Designing a minibinder against a Dermacoccus metallo-endopeptidase

The target is an ImmA/IrrE family metallo-endopeptidase from Dermacoccus.

Target sequence: MTVADLVLLAESMGVFVRWAPAASMDELAVYQHATRTIWLRDGRADMPTRCSLAHELGHAHYRHEPHGDYRAQERSADEWAARLLISEDEYRSAERLVGHEVGALARELDVTHRLVIAWRRCHKAA

Starting binder sequence: KKVNLNLKDKEFKDVDDLIYFVYEYLLENGVELEDALDMGFFIYVYHKKNGKFSDKDYEFIEKLVEKLI

All structures here are computed rather than measured, so every effect on binding is a prediction.

What happens when the starting binder takes p.Asp16Leu, p.Tyr20Ser and p.Leu33Phe? Its Asp16 rests against target Ala34 and Pro66, its Tyr20 against target Ala34, and its Leu33 against target Phe16. The modelled interaction gets much weaker. The binder can no longer be placed reliably, so its new contacts are unknown and no single substitution can be blamed.

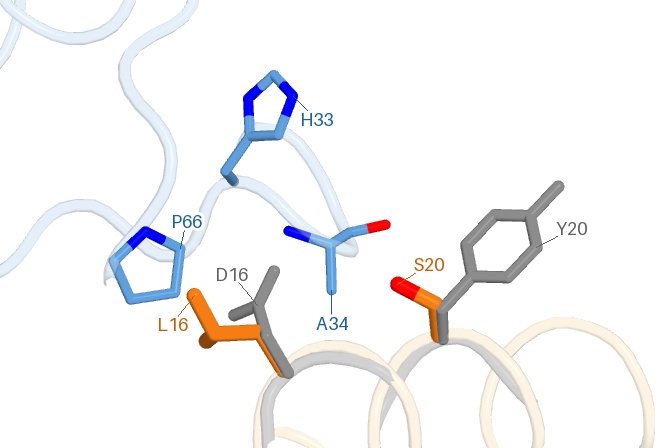
Binder p.Asp16Leu and p.Tyr20Ser are overlaid on the earlier pose near target His33, Ala34 and Pro66, with old side chains gray, new ones orange and target residues blue. In every panel, a dashed line is a polar contact in that particular model; only those that persist from model to model count as bonds in the text.

Binder Glu34 lies against target Arg18, so what does p.Glu34Met do? The modelled interaction stays about the same, and the starting design remains the current lead. Methionine keeps the contact and adds a backbone hydrogen bond to the arginine, suggesting that the negative charge here is dispensable.

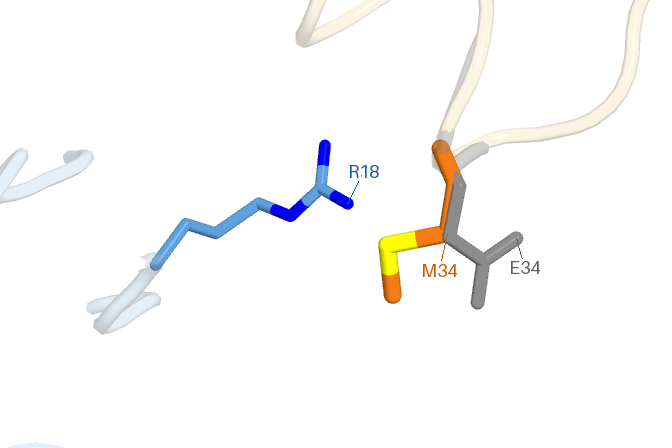
Binder p.Glu34Met is shown beside target Arg18.

How does a design with p.Lys13Asn, p.Asp16Ile and p.Lys48Glu fare? Binder Lys13 grazes target His67, binder Asp16 meets target Ala34 and Pro66, and binder Lys48 forms a salt bridge with target Glu27. The result is a far weaker modelled interaction, with no dependable binding arrangement. Glutamate at position 48 could repel target Glu27, although the other substitutions may also contribute.

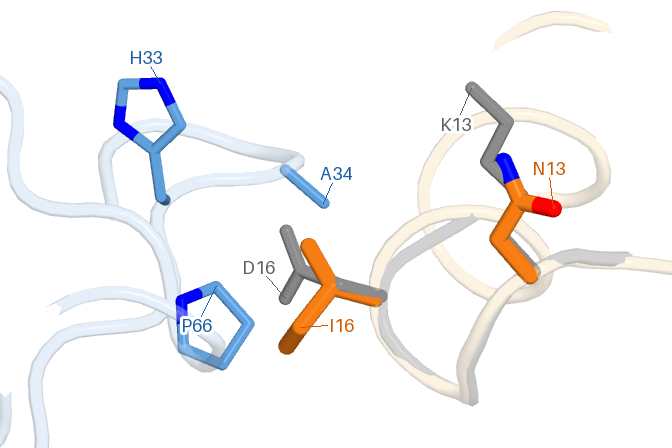
Binder p.Asp16Ile and p.Lys13Asn are overlaid on the earlier pose near target His33, Ala34 and Pro66.

What follows from p.Leu37Gln, which replaces a leucine touching target Phe16, Arg18 and Thr35? The modelled interaction gets much stronger, and this design becomes the current lead. Binder Gln37 lies against target Arg18 and hydrogen-bonds to it, while the backbone of binder Glu34 gains a bond to the same residue. An amide can accept a hydrogen bond from arginine and leucine's side chain cannot, which probably outweighs the lost nonpolar contacts.

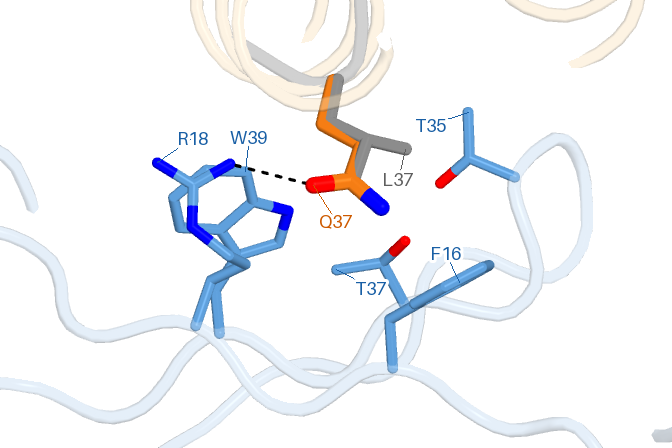
Binder p.Leu37Gln is shown with target Phe16, Arg18, Thr35, Thr37 and Trp39.

Binder Tyr20 touches target Ala34, and binder Glu34 has its contact and backbone bond with target Arg18. What is the effect of p.Tyr20Lys with p.Glu34Lys? Together they strengthen the modelled interaction, and both are carried forward. The lysines make the same contacts as their predecessors, which leaves the gain unexplained.

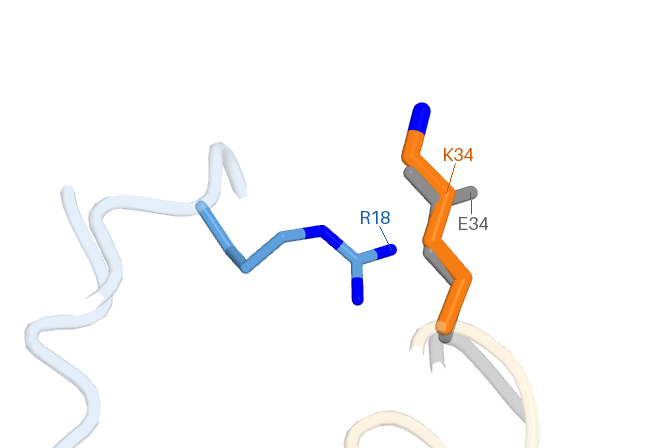
Binder p.Glu34Lys appears next to target Arg18.

On the binder's first helix, Asp16 touches target Pro66, while Ile19 and Lys20 touch target Ala34. Where do p.Asp16Ser, p.Ile19Ser and p.Lys20Ile take the design? The modelled interaction becomes much weaker, and the binder's position is uncertain. The small serines may cover this target loop poorly, but their effects cannot be separated from that of the isoleucine.

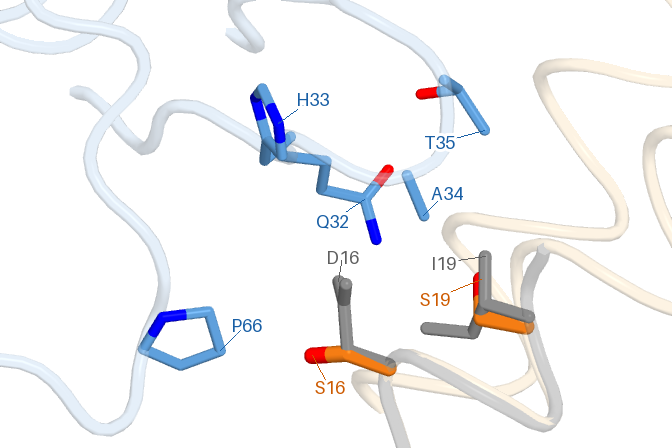
Binder p.Asp16Ser and p.Ile19Ser are overlaid on the earlier pose near target Gln32, His33, Ala34, Thr35 and Pro66.

What about p.Asp14His, p.Gln37Met and p.Asp38Val? Binder Asp14 brushes target His67, while binder Gln37 and Asp38 hold target Arg18 by a hydrogen bond and a salt bridge, respectively. This combination greatly weakens the modelled interaction, and no trustworthy placement emerges. One plausible cause is that methionine and valine deprive the arginine of its polar side-chain partners.

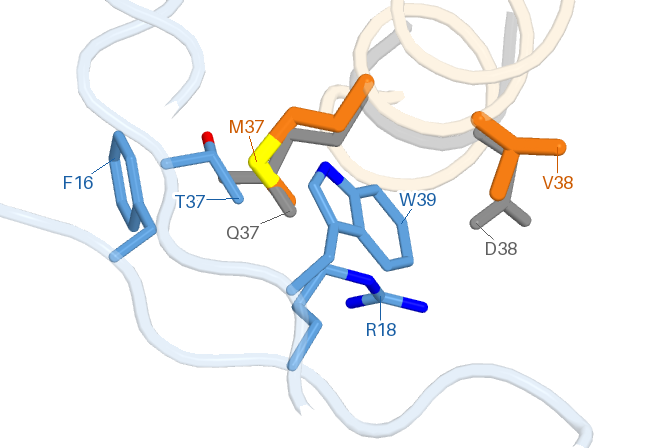
Binder p.Gln37Met and p.Asp38Val are shown with target Phe16, Arg18, Thr37 and Trp39.

In the current lead, Lys13, Phe21 and Ser54 have no consistent contact with the target. What comes of p.Lys13Arg, p.Phe21Val and p.Ser54Lys? The modelled interaction gets stronger, and all three join the current lead. Binder Arg13 forms a salt bridge with target Glu65 and both touches and hydrogen-bonds to target His67. Nearby, binder Asp14 gains contact with target Pro66 and a bond to the His67 backbone, and binder Asp16 meets target His33. Binder Val21 and Lys54 stay off the interface, so arginine's broad, hydrogen-bonding tip is the likeliest explanation, though no design isolates it.

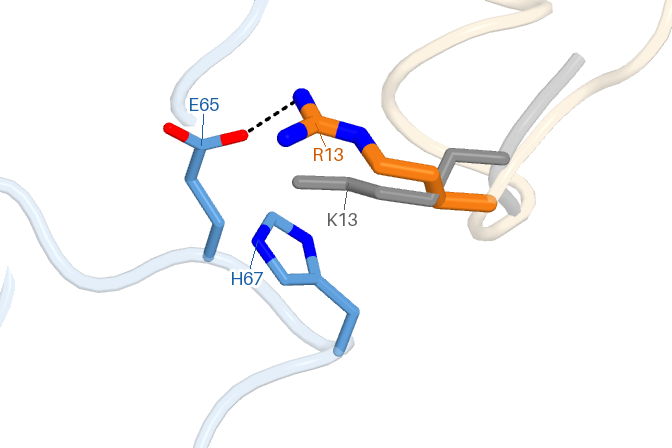
Binder p.Lys13Arg is shown with target Glu65 and His67, with the old binder overlaid on the new pose.

Does p.Asn50Val matter, at a site on the binder's second helix with no lasting target contact? The modelled interaction is essentially unchanged, and the current lead stands. Valine does not engage the target either, which probably accounts for the result.

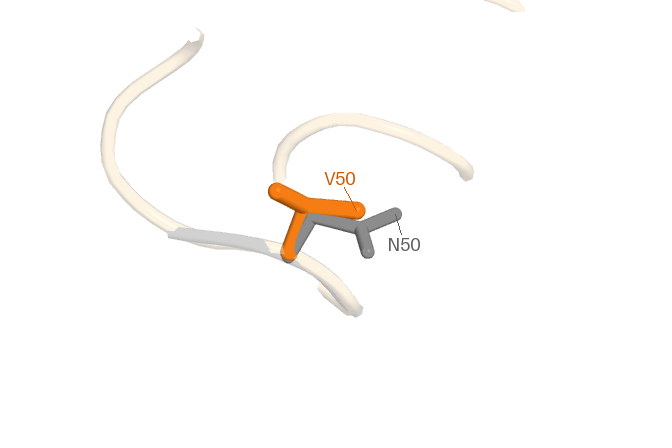
Binder p.Asn50Val is shown with no target residue near enough to draw.

Binder Lys1 and Asp35 lack regular target contacts, and binder Val45 only skims target Ser24. How do p.Lys1Ser, p.Asp35Ser and p.Val45Leu play out? They leave the modelled interaction about where it was and are not kept. The serines remain uninvolved, and leucine still skims target Ser24. Binder Phe41 loses its contact with that serine, apparently at little cost.

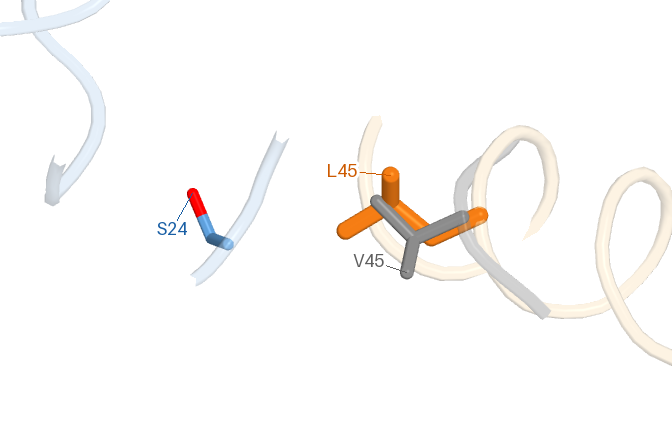
Binder p.Val45Leu is shown beside target Ser24.

What if p.Asp35Ser and p.Val45Leu come instead with p.Asp17Glu, replacing an aspartate near the like-charged target Glu65? The modelled interaction again holds level, so the current lead stays. Binder Ser35, Leu45 and Phe41 behave as in the previous design. Binder Glu17 and Asp16 are clear of target Glu65, but binder Arg13 loses its salt bridge to it, so reduced repulsion and lost attraction may cancel.

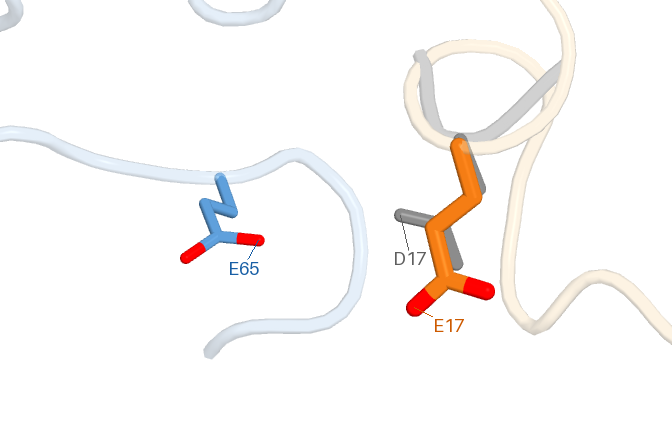
Binder p.Asp17Glu appears with target Glu65.

Binder Asp16 hydrogen-bonds to the backbone of target His33 and Ala34 and touches both, along with Pro66. Binder Ile19 meets target Ala34, and binder Lys34 meets target Arg18. What do p.Asp16His, p.Ile19Gln and p.Lys34Val bring? A much weaker modelled interaction results. Binder His16 touches the same residues and target Glu65 but lacks the backbone bonds, binder Gln19 only grazes target Gln32 and Ala34, and binder Val34 keeps the arginine contact. Binder Arg13 loses its salt bridge, and binder Asp14 loses its hold on target Pro66 and the His67 backbone. Fresh contacts with target Phe16 and Gln32 seem unable to replace this polar network.

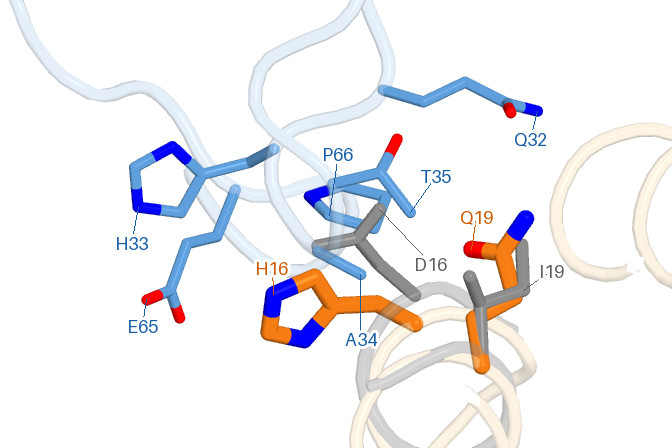
Binder p.Asp16His and p.Ile19Gln are shown with target Gln32, His33, Ala34, Thr35, Glu65 and Pro66.

How does p.Tyr44Ile turn out, given that the tyrosine hydrogen-bonds to target Glu27 and leans on target Val30? The modelled interaction gets far weaker. Isoleucine makes neither contact and just brushes target Gln32. Binder Ile19 also reaches that glutamine, while binder Lys20 leaves target Ala34. The site probably needs the reach of tyrosine's ring, its hydroxyl, or both.

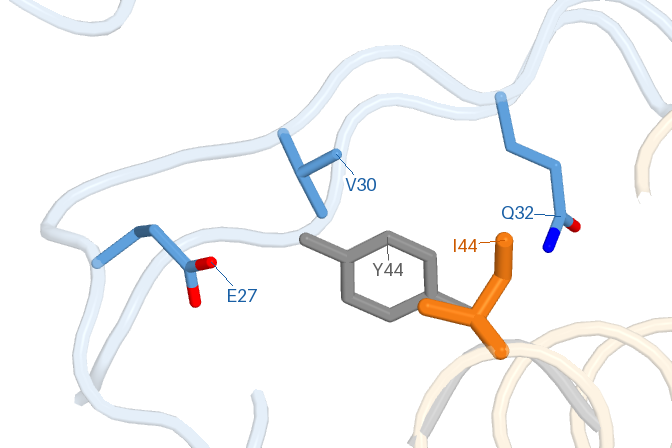
Binder p.Tyr44Ile is shown among target Glu27, Val30 and Gln32.

Binder Asp14 touches target Pro66 and His67 and hydrogen-bonds to the latter, binder Tyr23 touches target Thr35, and binder Leu33 touches target Phe16. What happens with p.Asp14Leu, p.Tyr23Leu and p.Leu33Met? The modelled interaction weakens sharply. Binder Leu14 scarcely reaches target Pro66, binder Arg13 loses its salt bridge and hydrogen bond, and binder Asp16 no longer rests on target His33. Binder Leu23, Met33 and Gln37 all add contacts, and binder Lys20 gains a salt bridge to target Glu65, so the disrupted bonding of the binder loop is the likelier cause.

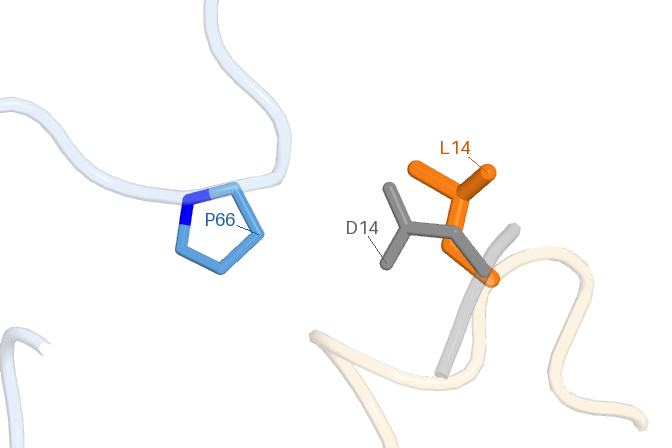
Binder p.Asp14Leu is shown near target Pro66, with the old binder overlaid on the new pose.

What does p.Leu33Ile do where the leucine rests against target Phe16? There is no appreciable change in the modelled interaction, and the substitution is not retained. Isoleucine meets the same ring, suggesting that either nonpolar shape serves.

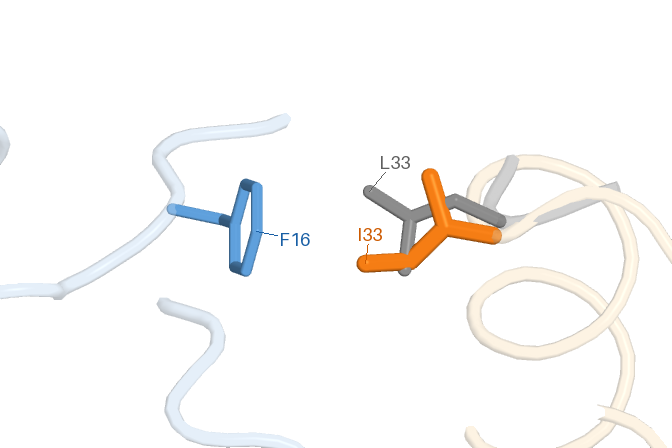
Binder p.Leu33Ile appears beside target Phe16.

How does p.Val45Leu fare alone, replacing the valine that skims target Ser24? The modelled interaction is about as strong as before, and the current lead is unchanged. Leucine now sits against target Ser24 while binder Phe41 loses that contact, so one may simply stand in for the other.

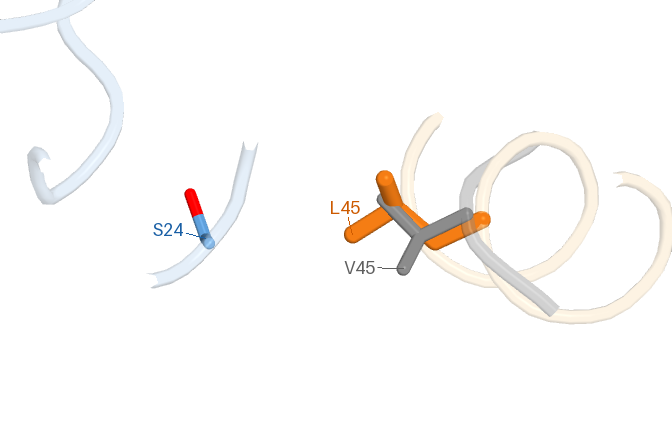
Binder p.Val45Leu is drawn with target Ser24.

The best design overall carries p.Lys13Arg, p.Tyr20Lys, p.Phe21Val, p.Glu34Lys, p.Leu37Gln and p.Ser54Lys. Its modelled interaction is much stronger than the starting design's, and its interface is predicted with confidence.

Final binder sequence: KKVNLNLKDKEFRDVDDLIKVVYEYLLENGVELKDAQDMGFFIYVYHKKNGKFKDKDYEFIEKLVEKLI

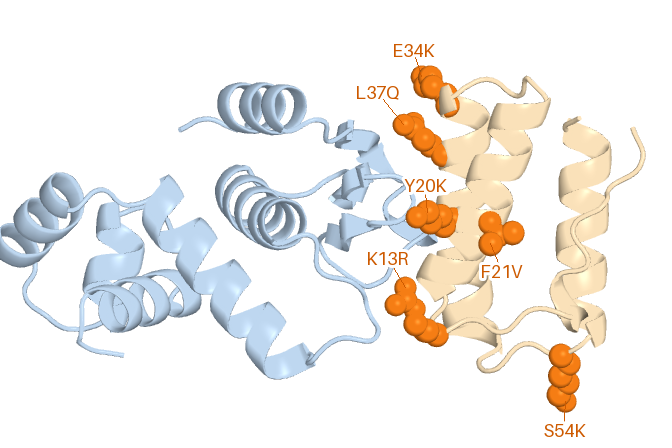
The whole final complex shows the target in pale blue and the binder in pale orange, with side chains that differ from the start as orange spheres.

The predictions favor polar partners for target Arg18, with glutamine at binder position 37 beside aspartate at 38. They also favor binder Arg13 and Asp14 against the target loop from Glu65 to His67, and binder Asp16 against the backbone of target His33 and Ala34, though that evidence comes from combined substitutions. Tyrosine is preferred to isoleucine at binder position 44, facing target Glu27 and Val30, while binder Lys48 pairs with that glutamate. Nonpolar contact comes from binder Ile19, Tyr23, leucine or isoleucine at 33, and the unvaried Phe41, which covers target Ala20, Ser24, Met25 and Trp39. The predictions disfavor designs that trade the hydrogen-bonding or charged side chains at binder positions 14, 16, 37, 38 and 44 for purely nonpolar ones.